# Antibody mutations against an SCP2 domain-containing protein

The target was an SCP2 domain-containing protein from Onchocercidae.

Target sequence: MMQSGLFRFVLIGPDNVVKKWIVDFKVTPPVIAETGEGNVDVEMTMKDSDFMKIFTGKLQPDQVNMLI

Starting antibody Fv, numbered sequentially along each chain: VH: QVQLVQSGAEVKKPGSSVKVSCKASGGSNIYYLISWVRQAPGQGLEYLGEVFPEFGKINYNKKFKGRVTITADKSTSTAYMELSSLRSEDTAVYYCARIDAVYDEGKPANIYWGQGTMVTVSS VL: DVVMTQSPLSLPVTLGQPASISCRSSQSLLYDDGYSLLNWFQQRPGQSPRRLIYKASNLDSGVPDRFSGSGSGTDFTLKISRVEAEDVGVYYCMQDLDDSPTFGQGTKLEIK

Predicted structure:
Amino acid sequence: MMQSGLFRFVLIGPDNVVKKWIVDFKVTPPVIAETGEGNVDVEMTMKDSDFMKIFTGKLQPDQVNMLI
Amino acid sequence: QVQLVQSGAEVKKPGSSVKVSCKASGGSNIYYLISWVRQAPGQGLEYLGEVFPEFGKINYNKKFKGRVTITADKSTSTAYMELSSLRSEDTAVYYCARIDAVYDEGKPANIYWGQGTMVTVSS
Amino acid sequence: DVVMTQSPLSLPVTLGQPASISCRSSQSLLYDDGYSLLNWFQQRPGQSPRRLIYKASNLDSGVPDRFSGSGSGTDFTLKISRVEAEDVGVYYCMQDLDDSPTFGQGTKLEIK
Repeated sequence: MMQSGLFRFVLIGPDNVVKKWIVDFKVTPPVIAETGEGNVDVEMTMKDSDFMKIFTGKLQPDQVNMLI
Repeated sequence: QVQLVQSGAEVKKPGSSVKVSCKASGGSNIYYLISWVRQAPGQGLEYLGEVFPEFGKINYNKKFKGRVTITADKSTSTAYMELSSLRSEDTAVYYCARIDAVYDEGKPANIYWGQGTMVTVSS
Repeated sequence: DVVMTQSPLSLPVTLGQPASISCRSSQSLLYDDGYSLLNWFQQRPGQSPRRLIYKASNLDSGVPDRFSGSGSGTDFTLKISRVEAEDVGVYYCMQDLDDSPTFGQGTKLEIK
């Protein structure tokens, strides 16, 4: 990977709506958990549009403008 | 190999709605986007929106907010785009495109296109 | 909204000769000083679009290397080193930086 591990993506959508997703990168293909809650190894906050770009290979995770 | 088959051409009256389907066959990737674009006769391409079925994530072009509804049925591998309150300027070929998720850094996603669906809006 | 402007809109070319298409965006397409999120698509007569170039200069899978993309920020160029008959069609640039991608008007490439 991006590093192997359990990631939470905190996605900021239009109008500042927040959605959380947990993605398990310890397997291939990665597994998206049914809930965005629970313990994770890494948590990342970003625009939801940037997340989609990572997933489709347009950006690398370390290239994303993280929201503080 | 993924193939996308769209529903057939439609002729509609102004003020009505149209729902176009996009059914995927083949391929083993469960993580993908279905994007919708249209092309009016003799014109360029225009993005309508997209759905990521496994996340339930939907994004719409703000210019169509309120008129476009995009859904997906994972059990049938079919995505839908519905455009309401049709006007003559909505006459176009409507395309679906599938973008498969990638798991190798630096590699581009594959894109698969439907054949297009002609929607004609006339009085 | 990011406006994408292509030139020329019509491009007659002799077989075997080079072709060049320009695309300009109303805003920088650089993502955080990294890559420019600019794509090139080809649409052959009667066919669905296909992507040729992503991130301004990267060839998509299966695209002949006679195609190349260059540019950064707001100014981009698609080049075909030697035009072949199968290259006839309309070429679109597309920005994918913001939430709603936008396309250029298209450049119709014809063999003269």

All structures and binding effects described here were computed, not measured.

## Heavy Tyr31Gly and Ala101Phe

Heavy Tyr31Gly in CDR-H1 and Ala101Phe in CDR-H3 were together computed to be unfavorable relative to the starting design. One loop lost an aromatic ring and the other gained one, but neither antibody could be placed reliably on the target, so no contacts explained the result. The starting design remained the incumbent, the best design so far.

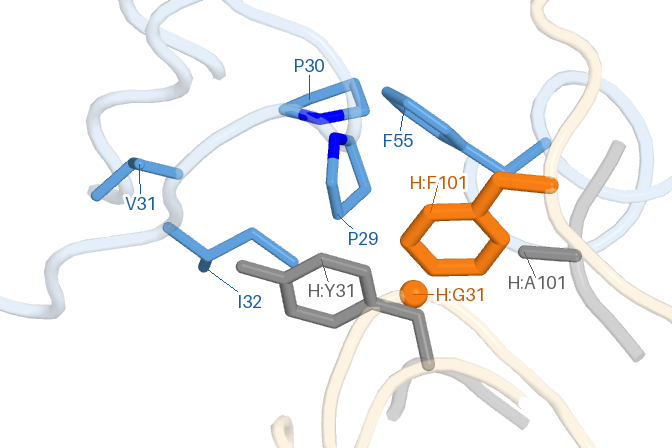
Heavy Tyr31Gly and Ala101Phe, with old side chains gray, new ones orange, and target residues including Pro30, Ile32 and Phe55 blue. In every panel, a dashed line is a polar contact in that particular model; a bond that most other predictions lack is treated as absent in the text.

## Heavy Tyr103Trp and light Lys55Gln

The modelled interface improved with heavy Tyr103Trp in CDR-H3 and light Lys55Gln in CDR-L2. A well-defined pose emerged, with the broad indole ring against target Phe25, Pro30 and Phe55. The glutamine hydrogen-bonded to target Gln63 and the backbone of target Lys58. Either nonpolar burial or polar pairing could have helped, and both mutations were carried forward.

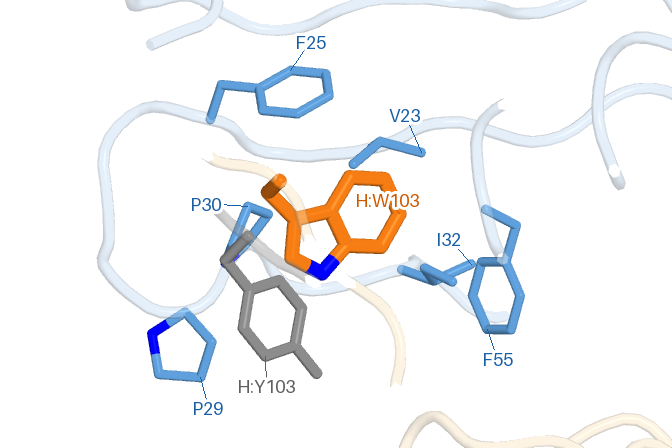
Heavy Tyr103Trp with target Phe25, Pro30 and Phe55.

## Light Tyr35His and Gln55Tyr

Light Tyr35His in CDR-L1, combined with light Gln55Tyr, was predicted to impair binding. Both replaced residues had engaged target Gln63, the tyrosine by packing and the glutamine by a hydrogen bond. Disturbing them together may explain why the variant lacked a dependable pose. The incumbent was kept.

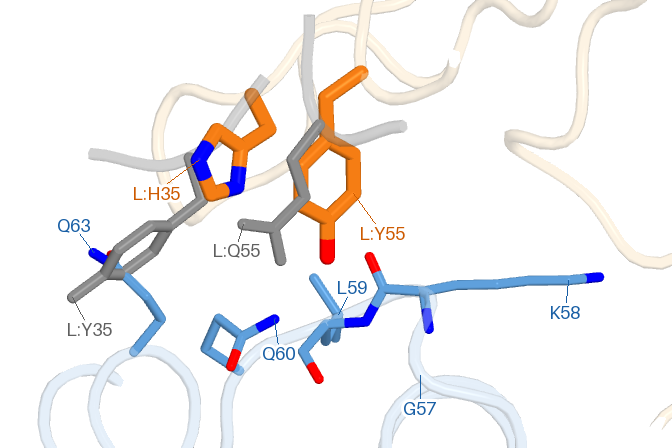
Light Gln55Tyr and Tyr35His with target Lys58, Leu59 and Gln63.

## Heavy Glu105Val and light Tyr35Gln

With heavy Glu105Val in CDR-H3 and light Tyr35Gln, the modelled interface deteriorated. The glutamate had only grazed target Met1, while the tyrosine had rested against target Gln63. The variant's placement was too uncertain to show what either replacement did, and neither was retained.

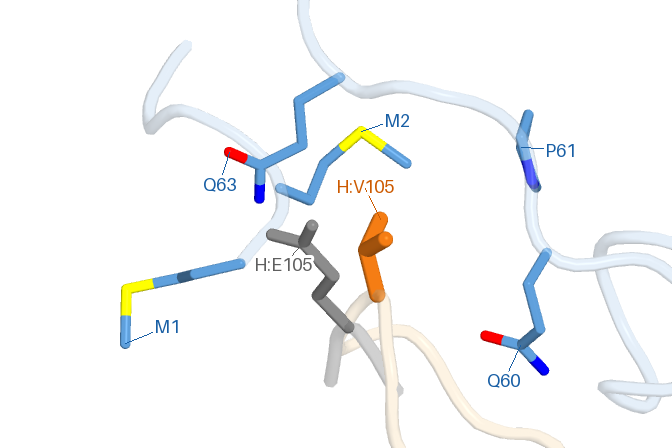
Heavy Glu105Val with target Met1, Met2, Gln60 and Gln63.

## Heavy Pro108Ser and light Tyr35Gln

Pairing heavy Pro108Ser in CDR-H3 with light Tyr35Gln left predicted binding essentially unchanged. Serine gave up the proline's marginal contact with target Gly57, and glutamine reached target Gln63 only weakly. The incumbent stayed, but its light Tyr35 ring appeared dispensable here, suggesting that the preceding loss involved heavy Glu105Val.

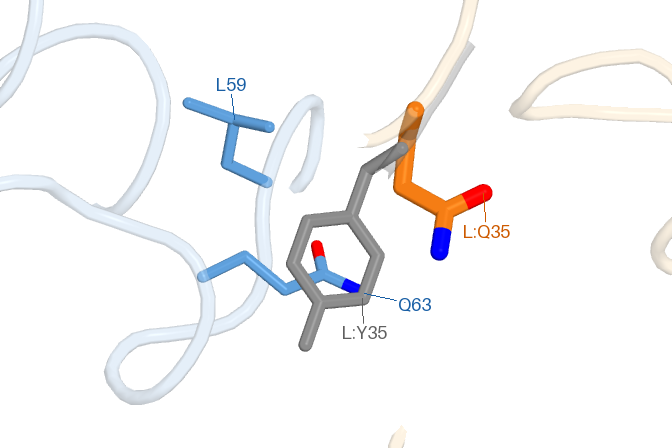
Light Tyr35Gln with target Leu59 and Gln63.

## Heavy Glu105Phe and Ala109Asn, light Tyr35Ser

Heavy Glu105Phe and Ala109Asn with light Tyr35Ser were computed to be unfavorable and were discarded. In CDR-H3, the glutamate had skimmed target Met1 and the alanine target Thr56 and Gly57, while the light-chain tyrosine had met target Gln63. Once again a hydrophobic residue at heavy position 105 accompanied an unresolved pose, although the other mutations could have contributed.

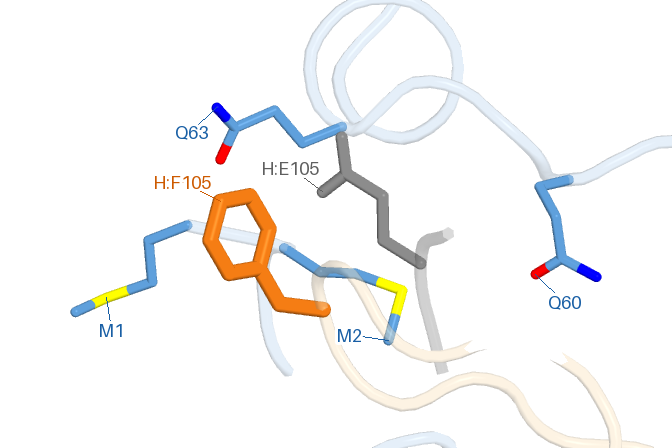
Heavy Glu105Phe with target Met1, Met2, Gln60 and Gln63.

## Heavy Phe55Val and light Leu97Gln

Heavy Phe55Val in CDR-H2 and light Leu97Gln in CDR-L3 were computed to be roughly neutral. The smaller valine kept the phenylalanine's contact with target Trp21 but not with Ile32. At light position 97, a backbone hydrogen bond to target Lys53 faded to a glancing contact. These losses had little apparent cost, but the incumbent was not displaced.

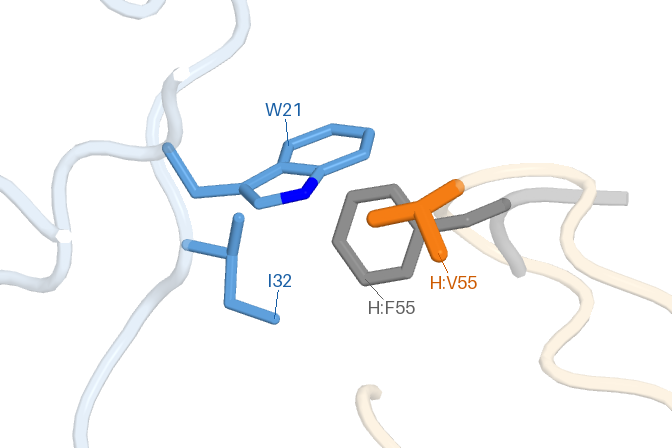
Heavy Phe55Val with target Trp21 and Ile32.

## Heavy Lys57Leu and light Tyr31Arg

Heavy Lys57Leu in CDR-H2 and light Tyr31Arg in CDR-L1 were predicted to improve binding, and both entered the incumbent. The lysine had formed a salt bridge with target Asp48 and lain against Met52; leucine instead nestled among target Leu11, Asp48, Phe51 and Met52. The tyrosine had contacted target Asp50, Leu59 and Gln63 through Asn65, whereas arginine hydrogen-bonded to the target backbone at Gly57 and Lys58.

The pose also shifted. Heavy Glu50, Glu54 and Phe55 gained packing against target Met52, Ile32 and Val23, respectively, while heavy Tyr31, light Asp32 and light Tyr35 lost contacts. Leucine plausibly suited its largely nonpolar surroundings better than lysine, but its contribution could not be separated from the arginine's.

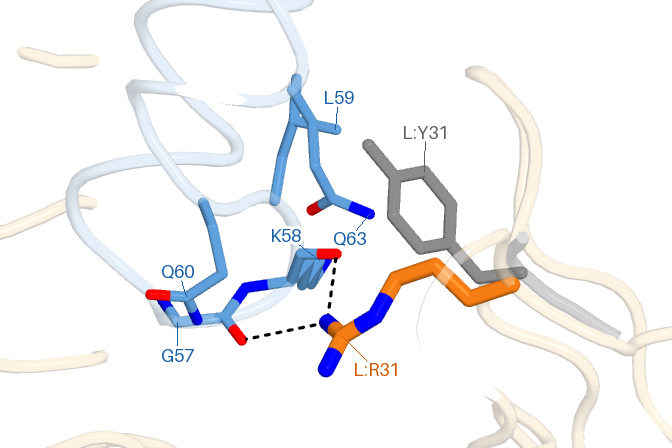
Light Tyr31Arg with target Gly57, Lys58, Leu59 and Gln63, the old binder superimposed on the new pose.

## Heavy Trp103Tyr and light Gln55Lys

The reversions heavy Trp103Tyr and light Gln55Lys improved the modelled interface and were adopted. Tyrosine kept the contacts with target Pro30 and Phe55 while exchanging Phe25 for Thr28 and Pro29. The glutamine no longer had a consistent partner, and lysine only brushed target Gly57. Elsewhere, heavy Val102 met target Thr56 and light Asp99 formed a salt bridge with target Lys47, although heavy Gly56 lost its backbone hydrogen bond to target Lys19. The value of the earlier mutations thus seemed to depend on the pose.

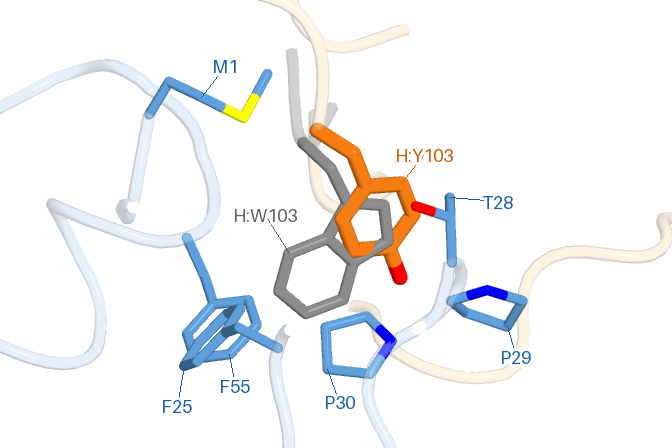
Heavy Trp103Tyr with target Phe25, Thr28, Pro29, Pro30 and Phe55.

## Heavy Val102Ile and Tyr103Trp

Enlarging adjacent CDR-H3 residues through heavy Val102Ile and Tyr103Trp was predicted to impair binding. Isoleucine preserved the main-chain hydrogen bond with target Phe55 and the packing against Thr56, and also reached Gly57. Tryptophan again traded target Thr28 and Pro29 for Phe25. A preference for tyrosine beside this proline-containing loop would fit both this variant and the previous one, though neither isolated it. The incumbent stood.

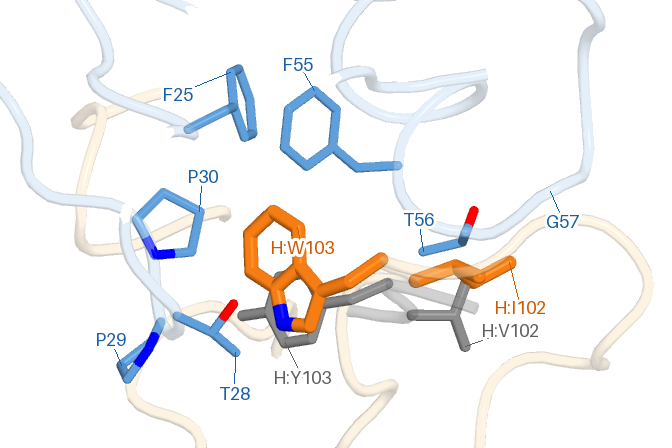
Heavy Tyr103Trp and Val102Ile with target Phe25, Pro29, Pro30, Phe55 and Thr56.

## Heavy Glu50Leu and Leu57Phe

The modelled interface deteriorated sharply with heavy Glu50Leu and Leu57Phe, which were rejected. Both original CDR-H2 residues had adjoined target Met52, with the leucine also contacting target Leu11, Asp48 and Phe51. No trustworthy pose remained. Phenylalanine may have been too bulky for that site, or removing the glutamate may have unsettled the loop.

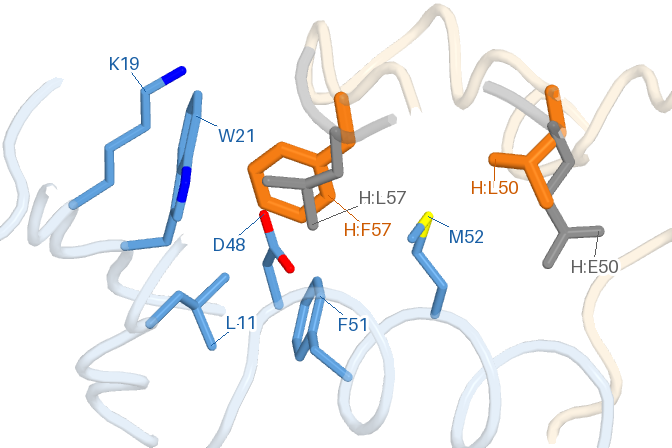
Heavy Leu57Phe and Glu50Leu with target Leu11, Asp48, Phe51 and Met52.

## Heavy Leu57Asn and light Asp98Asn

Heavy Leu57Asn with light Asp98Asn in CDR-L3 was computed to be strongly unfavorable and was not kept. Of the leucine's target partners, asparagine retained only Met52, and light position 98 lost its backbone hydrogen bond to target Lys53. Asparagine is polar but not much smaller than leucine. Alongside the lysine and phenylalanine variants, this suggested that heavy position 57 needed both nonpolar character and moderate size, although each comparison included another mutation.

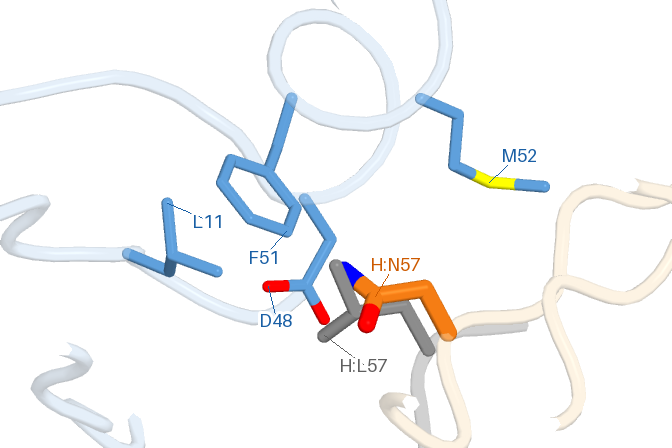
Heavy Leu57Asn with target Leu11, Asp48, Phe51 and Met52.

## Heavy Ile58Phe and Asp104Ser

Predicted binding hardly changed with heavy Ile58Phe in CDR-H2 and Asp104Ser in CDR-H3. Phenylalanine, like isoleucine, lay at the fringe of target Met52, and serine lost the aspartate's faint contact with target Met1. Both positions appeared peripheral, and the incumbent was retained.

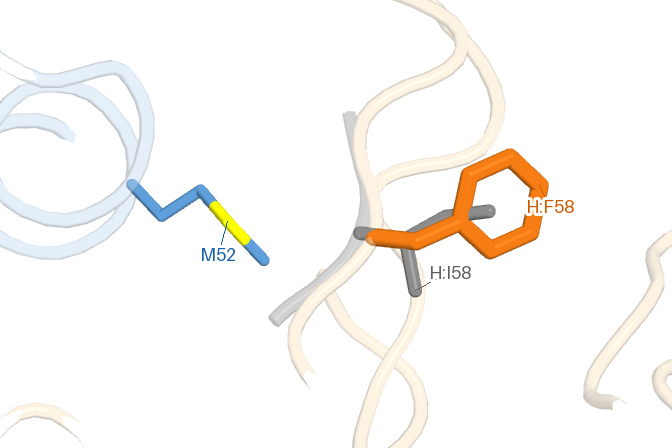
Heavy Ile58Phe with target Met52.

## Heavy Leu33His and Asp100Gly

Heavy Leu33His in CDR-H1 and Asp100Gly in CDR-H3 were predicted to impair binding severely. Histidine maintained the leucine's packing against target Met52 and Thr56 and added a hydrogen bond to the Met52 backbone. The aspartate had grazed target Thr56, and glycine lightly touched both it and Phe55. However, heavy Phe52 and Leu57 lost contact with target Phe51 and Leu11, respectively. The new bond apparently could not offset poorer hydrophobic packing or a more flexible CDR-H3, and the variant was dropped.

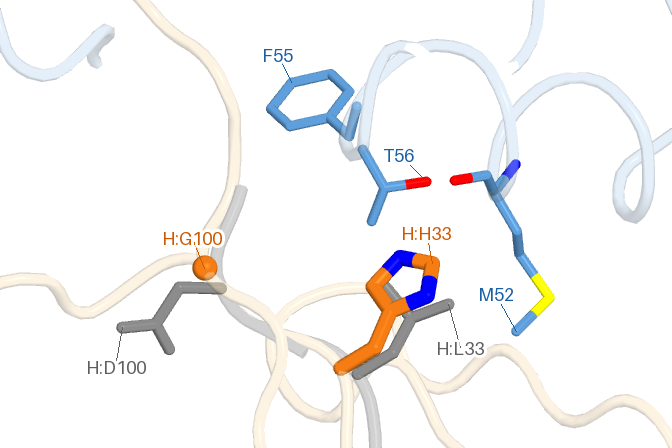
Heavy Leu33His and Asp100Gly with target Met52, Phe55 and Thr56.

## Heavy Glu54Asp, light Gly34Thr and Leu97Tyr

Heavy Glu54Asp with light Gly34Thr and Leu97Tyr was computed to be favorable, and this variant became the incumbent. In CDR-L1, threonine supplied a hydrogen bond to target Gln63 where glycine had had no lasting contact. Light Tyr35 also bonded to that glutamine, while light Arg31 and Leu37 settled against target Leu59 and Lys58, respectively.

Other contacts weakened. The shorter aspartate in CDR-H2 only skimmed target Trp21 and Ile32, where glutamate had packed against Ile32. Light position 97 lost its backbone hydrogen bond to target Lys53, and light Asp99 its salt bridge to target Lys47. Closer engagement by CDR-L1 may have outweighed such losses, but no single mutation could be credited.

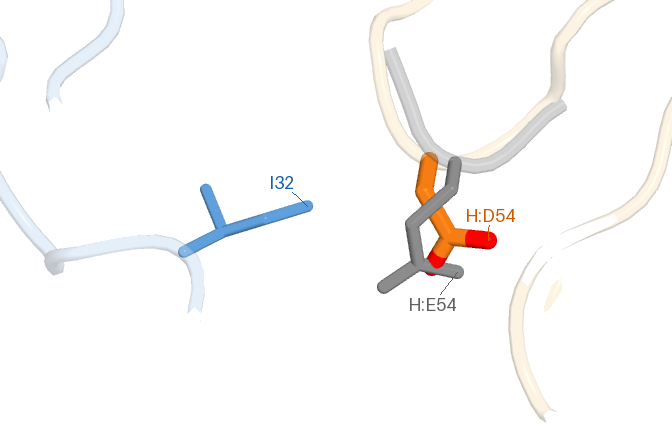
Heavy Glu54Asp with target Ile32.

## Light Arg31Lys, Tyr35Asn and Asp99Thr

With light Arg31Lys, Tyr35Asn and Asp99Thr, the modelled interface deteriorated. Lysine held target Leu59 but not Gln63, and light positions 34 and 35 both lost their hydrogen bonds to that glutamine. In CDR-L3, neutral threonine reproduced neither the aspartate's salt bridge with target Lys53 nor its hydrogen bond to Ser49. New hydrogen bonds from light Asp32, Asp96 and Asp98 seemingly did not compensate, and the incumbent remained.

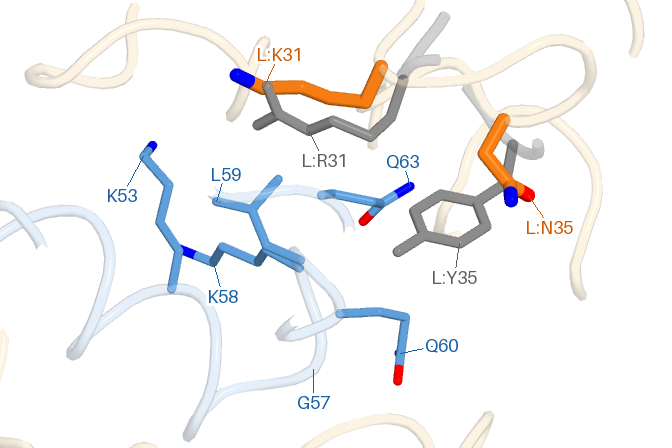
Light Arg31Lys and Tyr35Asn with target Lys58, Leu59 and Gln63.

## Heavy Leu33Phe and Ala109Gln

Heavy Leu33Phe and Ala109Gln were predicted to impair binding and were set aside. Phenylalanine added target Phe55 to the leucine's partners, Met52 and Thr56, while glutamine replaced the alanine's packing against target Thr56 with a hydrogen bond to its backbone. Meanwhile, heavy Leu57 parted from target Leu11, and heavy Ile99 from target Thr56. Both ring-bearing replacements of heavy Leu33 thus coincided with loss of the Leu11 contact, hinting that a rigid ring there disturbed neighboring packing.

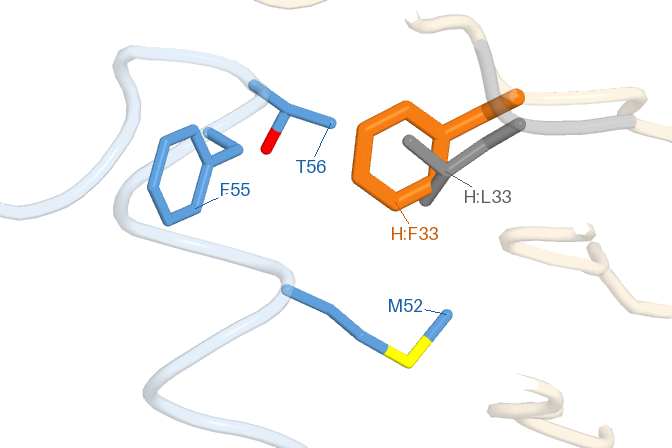
Heavy Leu33Phe with target Met52, Phe55 and Thr56.

## Heavy Val102Thr and light Asp96Glu

Heavy Val102Thr and light Asp96Glu in CDR-L3 were computed to be unfavorable, and neither was adopted. Threonine kept the valine's main-chain hydrogen bond with target Phe55 and its contact with Thr56, and glutamate preserved the salt bridge to target Lys58. Nearby contacts were both gained and lost, with light Arg31 moving from target Gln63 to Asp50 and light Leu37 leaving target Lys58. The contacts offered no clear explanation for the outcome.

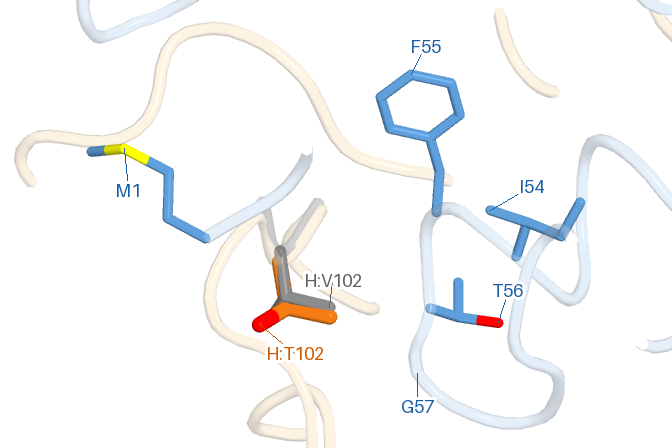
Heavy Val102Thr with target Phe55, Thr56 and Gly57.

## The resulting design and the target's preferences

The best design carried heavy Glu54Asp and Lys57Leu with light Tyr31Arg, Gly34Thr and Leu97Tyr. Its interface was modelled with confidence, and its predicted binding was far better than that of the starting antibody.

Final sequence: VH: QVQLVQSGAEVKKPGSSVKVSCKASGGSNIYYLISWVRQAPGQGLEYLGEVFPDFGLINYNKKFKGRVTITADKSTSTAYMELSSLRSEDTAVYYCARIDAVYDEGKPANIYWGQGTMVTVSS VL: DVVMTQSPLSLPVTLGQPASISCRSSQSLLRDDTYSLLNWFQQRPGQSPRRLIYKASNLDSGVPDRFSGSGSGTDFTLKISRVEAEDVGVYYCMQDYDDSPTFGQGTKLEIK

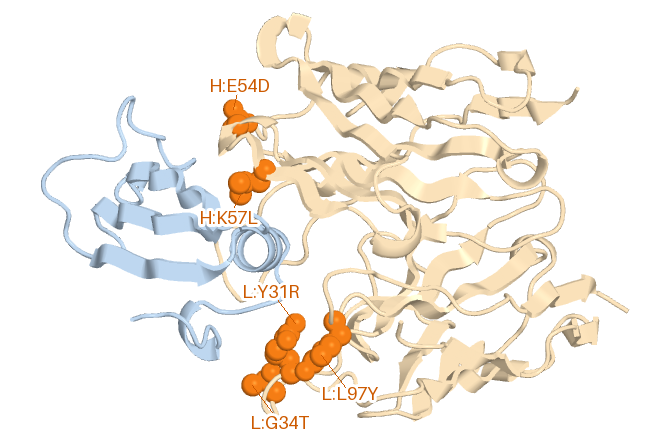
The whole final complex, with the target pale blue, the binder pale orange and side chains that differ from the start as orange spheres.

The predictions favored a largely hydrophobic heavy-chain surface over the target helix bearing Phe51, Met52, Phe55 and Thr56. Medium-sized aliphatic side chains, specifically leucines, suited heavy positions 33 and 57. Aromatic heavy Phe52 covered the same helix, and heavy Phe55 extended to target Trp21, Val23 and Ile32, although valine had been tolerated there in an earlier pose. In CDR-H3, heavy Val102 provided a main-chain hydrogen bond to target Phe55, and variants with tyrosine at heavy position 103, beside target Pro29 and Pro30, were preferred once the pose had shifted.

On the light chain, the favored arrangement was more polar. Acidic Asp96 and Asp99 paired with target Lys58 and Lys53, respectively. The hydroxyl-bearing light Thr34 and Tyr35 hydrogen-bonded to target Gln63, and the long light Arg31 lay against target Leu59 and Gln63.

The predictions argued against polar or aromatic residues at heavy position 57, rings at heavy position 33 and, more tentatively, hydrophobic replacements for heavy Glu105. They also disfavored stripping the light chain of its side-chain bonds to target Lys53 and Gln63. Because every variant combined mutations, these preferences remained inferences. Added local contacts often accompanied poorer predicted binding, particularly when packing elsewhere was lost.